The target was FliH, a flagellar assembly protein from Bacillaceae, and the sequence used here may be one domain of it. The site lay mostly on helices, with a short strand and a few loop residues alongside.

The target sequence was: MERTSLSNVIRVSTELSKKRAIGIQEIKQDLPSVSETVSETEVEKTLLDESKQLVAQANREAESILLEARARAKQIEVELAERATQLEQQWEERKLQAQSEGYETGFSAGESQALSIYEGKLTEAHHLLEQAQDQVEQSIVKNEPFLIELVLSIVRRVLKSELEHEGILATMVAQILQEVKDMELVKVYVHPSWYKKLVHSKEELQQQLPACQDFRIIPDGQRNETECVIVTNAGRLDASLDTQLLELKQQLTRVIGKDYVETTN

The starting design, a 74-residue helical minibinder, was: SDAEAARRIAAGAPATPQERADAEVLRALLPILRALERRMRRRGPSSRQAGLRRRMLLFIIEPLQRFVDYVEEH

All structures and binding effects here were predicted by computer, not measured in a laboratory. A script chose the changes, always to the binder, and each trial was built on and compared with the best design so far, the incumbent.

## Trial 1: D22G and F59T

The first trial paired D22G with F59T, and computed binding fell sharply. In the binder's second helix, Asp22 had rested against the target's Ile154 and formed a salt bridge with Arg157, whereas glycine only grazed the surface. In the third helix, Phe59 had covered the target's Leu163, Ile168, Thr171 and Met172, while the smaller threonine reached just Met172 and Gln175. Losing either the charge pair or the hydrophobic cover could have been costly. The starting design remained the incumbent.

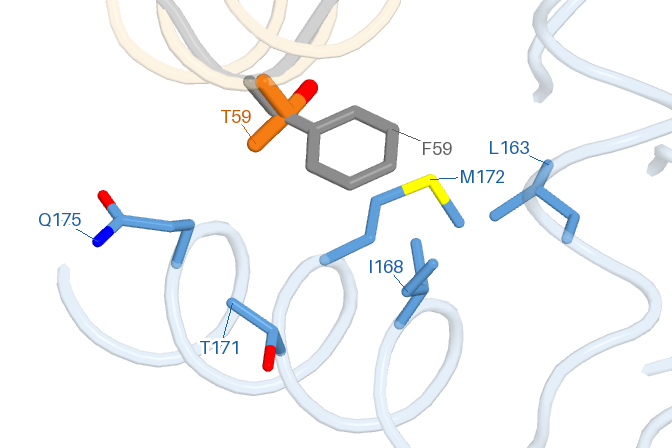
F59T is shown with the old side chain in gray, the new one in orange, and target residues Leu163, Ile168, Thr171, Met172 and Gln175 in blue. Throughout, dashed lines are the polar contacts of just the one model drawn; only those that persist from model to model count as bonds in the text.

## Trial 2: I9R and R53N

With I9R and R53N, computed binding went up. Ile9, in the first helix, had hardly reached the target's Ser161. Arginine hydrogen-bonded to that serine and formed a salt bridge with the target's Glu162. In the third helix, Asn53 gave up the old arginine's salt bridge to the target's Glu247, but stayed against it and gained a hydrogen bond to Gln244. Both new side chains suited their polar surroundings, so neither could take sole credit. This design became the incumbent.

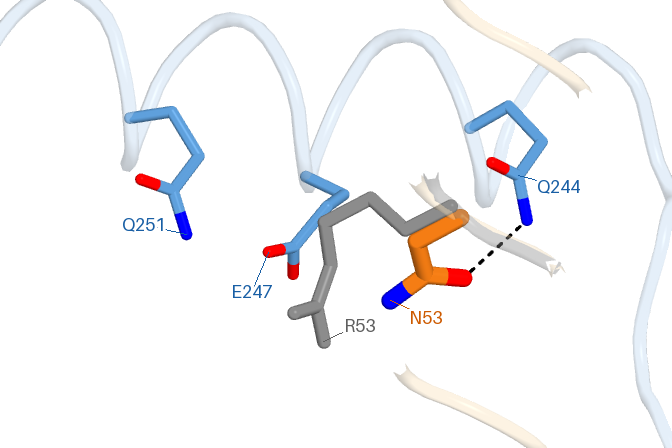
R53N is shown with target residues Gln244, Glu247 and Gln251.

## Trial 3: A5V and A28R

A5V together with A28R left computed binding about the same. Valine in the first helix made fuller contact with the target's Ser161 than alanine had. In the second helix, Ala28 had brushed the target's Val136, and arginine found no lasting partner. The binder's Asp2 also lost its salt bridge to the target's Lys160, apparently without much consequence. Neither change was kept.

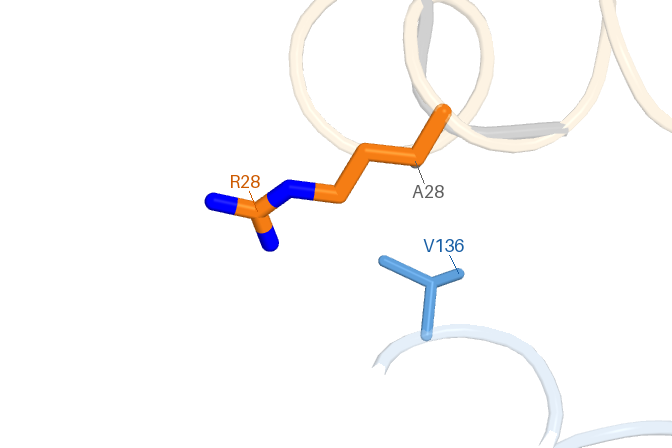
A28R is shown with the target's Val136.

## Trial 4: R39M

R39M made no real difference to computed binding. Arg39, in the second helix, had only skimmed the target's Val255, and methionine made no consistent contact. A side chain so peripheral probably had little to lose, and the incumbent stayed.

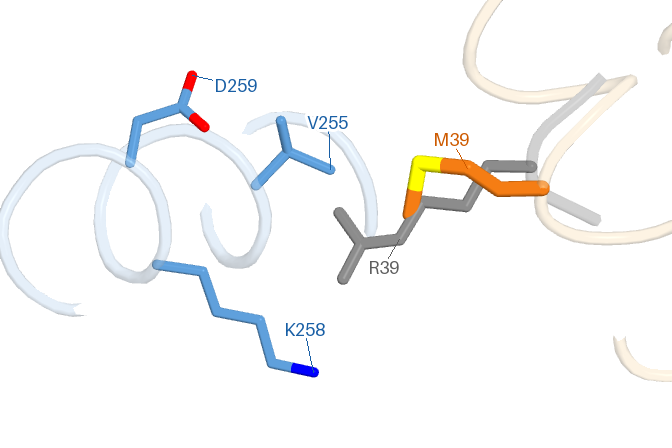
R39M is shown with target residues Val255, Lys258 and Asp259.

## Trial 5: A10T

Computed binding held steady with A10T. At this first-helix position, alanine and threonine alike made only glancing contact with the target's His165. The added hydroxyl gained no hydrogen bond to the target, and the change was dropped.

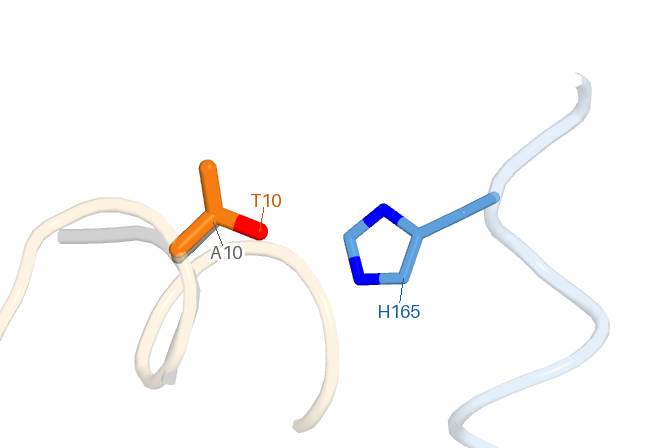
A10T is shown with the target's His165.

## Trial 6: D22Y and L64Y

Combining D22Y and L64Y sent computed binding far down. Tyr22 still lay against the target's Ile154 but could not replace the salt bridge to Arg157. Leu64, in the third helix, had nestled among the target's Val155, Val158 and Leu159, and of these tyrosine kept only Val155. A large ring with a polar tip may have fitted that aliphatic patch poorly, though the lost charge pair and weakened first-helix contacts could also have mattered. Both changes were discarded.

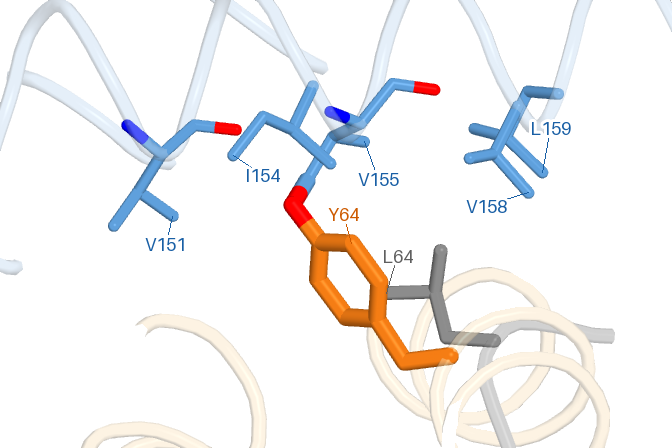
L64Y is shown with target residues Val151, Ile154, Val155, Val158 and Leu159.

## Trial 7: P63V

P63V, on its own, raised computed binding. Valine touched the same target residues as proline had, Leu159 and Glu162, so new partners at this position did not explain the gain. Proline lacks the backbone NH needed for helical hydrogen bonding, and replacing it may have let the third helix sit more comfortably. Elsewhere, the binder's Ala6 gained a backbone hydrogen bond to the target's His165, while Leu64 lost touch with the target's Leu159. The new incumbent carried I9R, R53N and P63V.

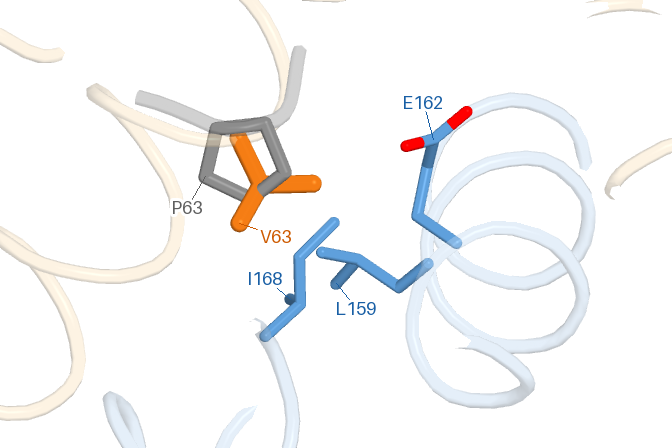
P63V is shown with target residues Leu159, Glu162 and Ile168.

## Trial 8: R48I

After R48I, computed binding was essentially unchanged. Arg48, in the third helix, had formed a salt bridge with the target's Asp182, hydrogen-bonded to the backbone of Glu179, and leaned on Met183 and Leu237. Isoleucine retained only Leu237. The contacts did not explain so little effect, although exposed polar interactions often gain little over those with water. The incumbent kept its arginine.

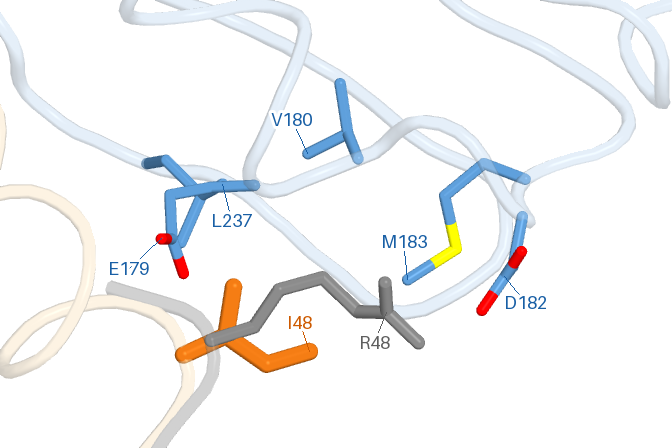
R48I is shown with target residues Glu179, Asp182, Met183 and Leu237.

## Trial 9: D2S

D2S also left computed binding roughly level. Near the start of the first helix, Asp2 had paired with the target's Lys160 but sat close to the like-charged Glu164. Serine exchanged both the attraction and the repulsion for hydrogen bonds to the target's Ser161 and Glu164, plausibly an even trade. The hydrogen bond from the binder's Ala6 to the target's His165 disappeared too. The change was not retained.

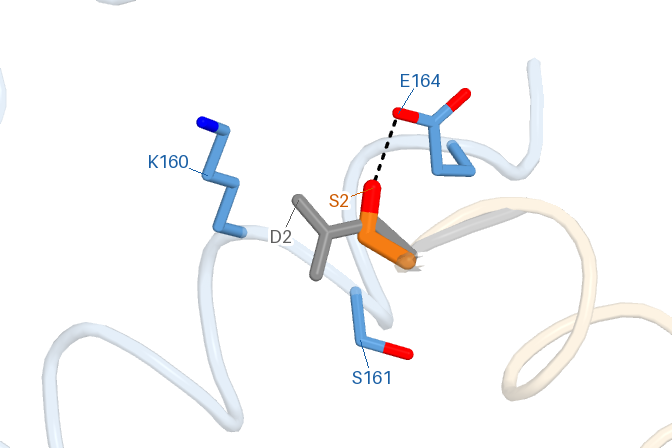
D2S is shown with target residues Lys160, Ser161 and Glu164.

## Trial 10: A3P and A6P

Computed binding went down with A3P and A6P. Ala3 had been at the fringe of the target's Glu164, while Ala6 had lain against His165 and hydrogen-bonded to it through the backbone. Neither proline held a contact, and the binder's Asp2 drew away from the target's Ser161. The prolines may have distorted the start of the first helix, loosening it from the surface. The incumbent stood.

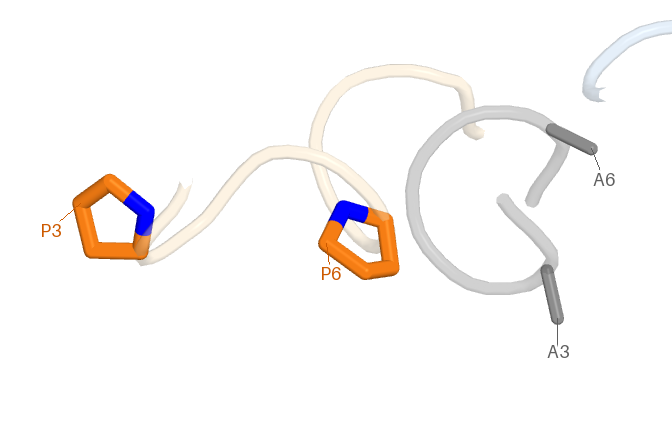
A3P and A6P are shown with the old binder laid onto the new pose, with no target residue close enough to be drawn.

## Trial 11: G51R and L52Y

G51R and L52Y, neighbors in the third helix, together lowered computed binding. Arg51 made a salt bridge with the target's Glu179, which glycine had scarcely touched. Leu52 had fitted among the target's Ile176, Glu179, Leu237 and Ala239, and tyrosine exchanged Leu237 for the polar Gln244. The ring may have been too bulky for that recess, but the blame could not be divided. Despite the new salt bridge, neither change went forward.

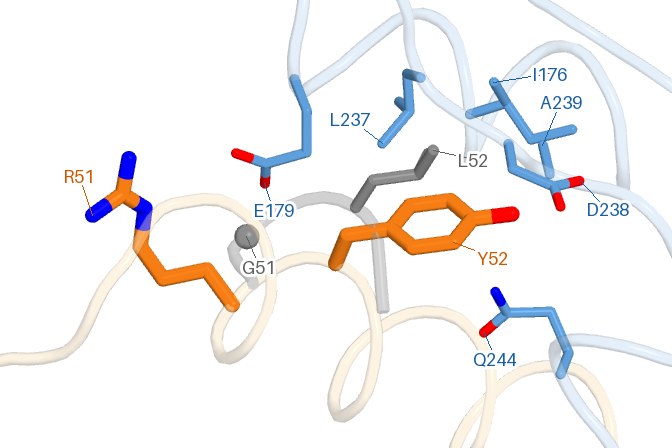
G51R and L52Y are shown with target residues Ile176, Glu179, Leu237, Ala239 and Gln244.

## Trial 12: F59M

With F59M alone, computed binding dropped. Methionine preserved the contacts with the target's Thr171 and Met172 but gave up Leu163 and Ile168. Being hydrophobic was apparently not enough here, and the breadth of the phenyl ring probably mattered for spanning the patch. Phe59 stayed in the incumbent.

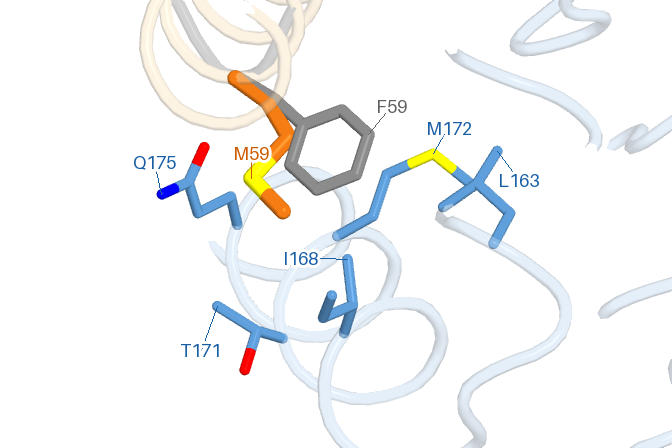
F59M is shown with target residues Leu163, Ile168, Thr171 and Met172.

## Trial 13: L36N and L64K

A steep fall in computed binding followed L36N and L64K. In the second helix, Asn36 stayed against the target's Gln251, as leucine had, and added a hydrogen bond. Lys64 still touched the target's Val155 and Val158 and hydrogen-bonded to the Val155 backbone, but it put a charge on a hydrophobic surface with no acidic partner. Stripping water from that charge was a likely cost, though the lysine was not tested alone. Both changes were rejected.

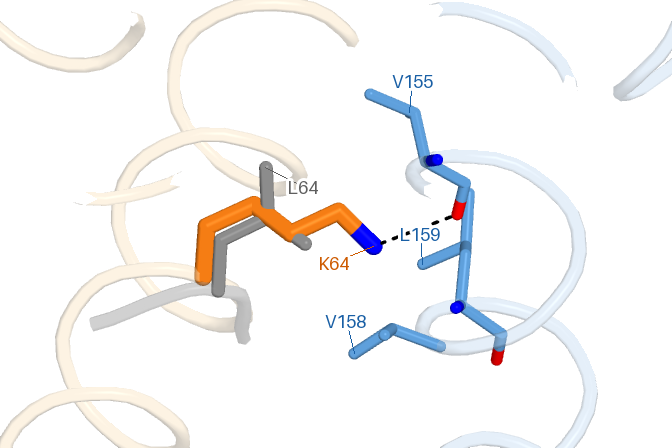
L64K is shown with target residues Val155, Val158 and Leu159.

## Trial 14: L52F and F59Y

L52F with F59Y brought computed binding down. Phe52 kept the leucine's partners and also reached the target's Gln244. Tyr59 hydrogen-bonded to the backbone of the target's Ile168 and reached Gln175 but, like threonine and methionine before it, lost Leu163. The binder's Arg48 also came away from the target's Met183 and Leu237. Either larger side chain may have disturbed a close fit, and the incumbent was unchanged.

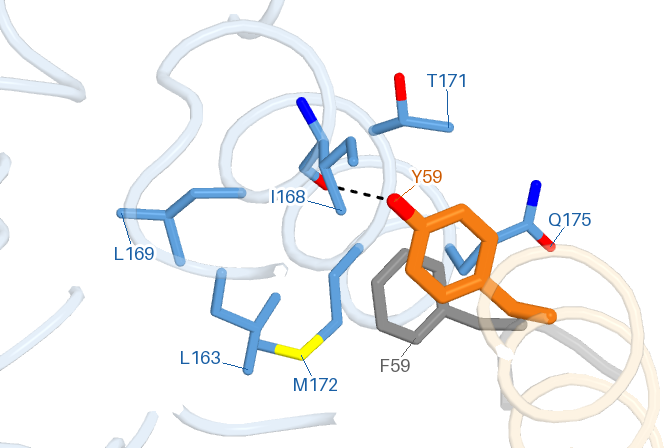
F59Y is shown with target residues Leu163, Ile168, Thr171, Met172 and Gln175.

## Trial 15: Q18E and N53S

Under Q18E and N53S, computed binding hardly moved. Position 18, in the second helix, remained marginal, with glutamine grazing the target's Arg157 and glutamate grazing Tyr118. Ser53 preserved the asparagine's hydrogen bond to the target's Gln244 and added one to Glu247. Either small polar side chain seemed to serve there, and the pair was not adopted.

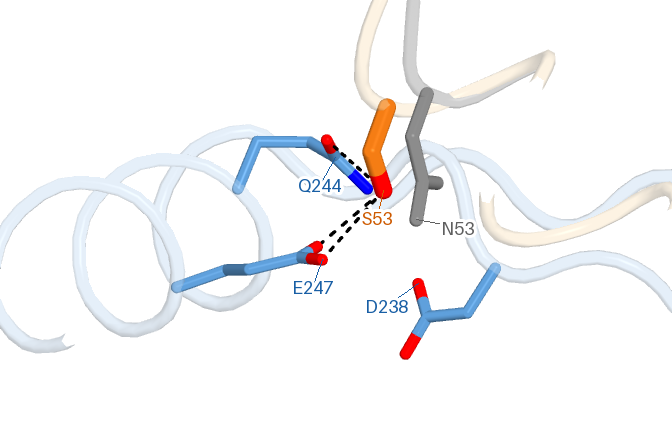
N53S is shown with target residues Asp238, Gln244 and Glu247.

## Trial 16: L36Q and R54M

L36Q and R54M produced no clear shift in computed binding. Gln36 lay against the target's Gln251 just as leucine had, and position 54, in the third helix, had no regular target partner before or after. This tolerance of an amide at position 36 suggested, without proving, that Lys64 had been the greater problem in trial 13. The incumbent was retained.

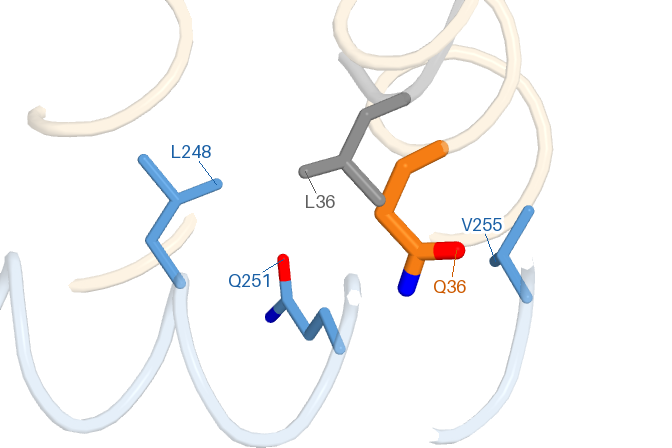
L36Q is shown with target residues Leu248, Gln251 and Val255.

## Trial 17: L29P and L52K

When L29P was joined with L52K, computed binding went down heavily. Pro29 still touched the target's Val151, as leucine had, but placed a helix-breaking residue within the second helix. Lys52 left the target's Ile176, Leu237 and Ala239 and formed a salt bridge with Glu247. The binder settled in a different position, and its Leu33 lost the target's Leu248. A bent helix, a vacated hydrophobic recess or both could have been responsible. Neither change was kept.

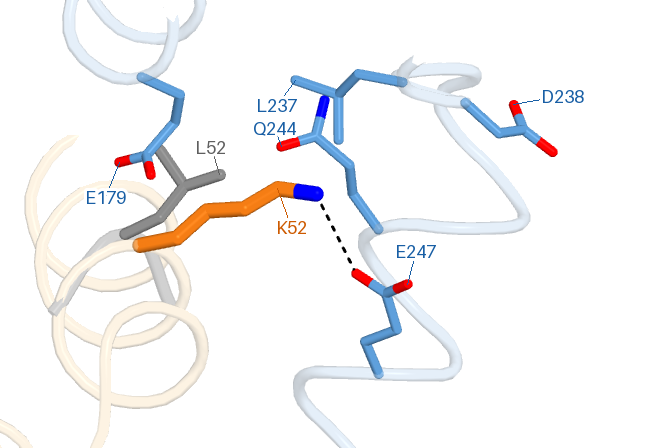
L52K is shown with target residues Glu179, Leu237, Asp238, Gln244 and Glu247, with the old binder laid onto the new pose.

## What the predictions favored

The best design overall came from trial 7 and carried I9R, R53N and P63V. Its computed binding was far above that of the start, and its interface was predicted with confidence.

Its sequence was: SDAEAARRRAAGAPATPQERADAEVLRALLPILRALERRMRRRGPSSRQAGLNRRMLLFIIEVLQRFVDYVEEH

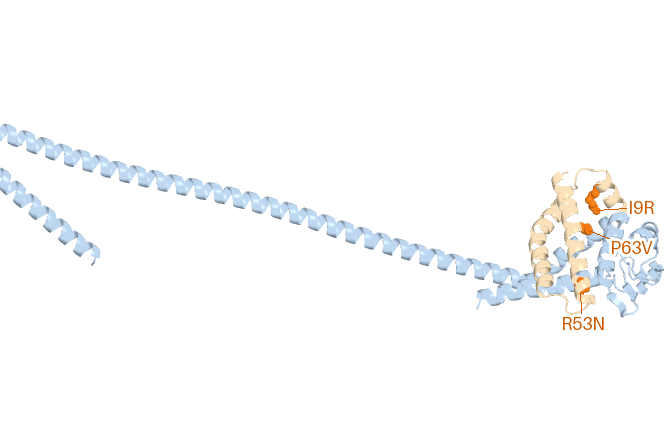
The whole final complex is shown with the target in pale blue, the binder in pale orange, and the side chains that differ from the start as orange spheres.

The predictions favored a closely fitted hydrophobic center. The clearest case was the binder's Phe59, whose ring spanned the target's Leu163, Ile168, Thr171 and Met172. Leucine appeared to suit position 52, against the target's Ile176, Leu237 and Ala239, and position 64, against Val155 and Val158, although both were replaced only alongside other changes. At position 63, valine was preferred to proline.

Around that center, the predictions favored polar side chains matched to their neighbors: Arg9 by the target's Ser161 and Glu162, asparagine or serine at position 53 by Gln244, and Asp22 by Arg157. That evidence also came from paired changes. Binder positions 2, 10, 39 and 48 each tolerated the substitution tried.

The features to avoid, by these predictions, were prolines within the helices, a side chain that left part of the Phe59 patch uncovered, and aromatic bulk or charge at positions 52 and 64. Extra hydrogen bonds and salt bridges did not rescue computed binding when the hydrophobic fit was disturbed.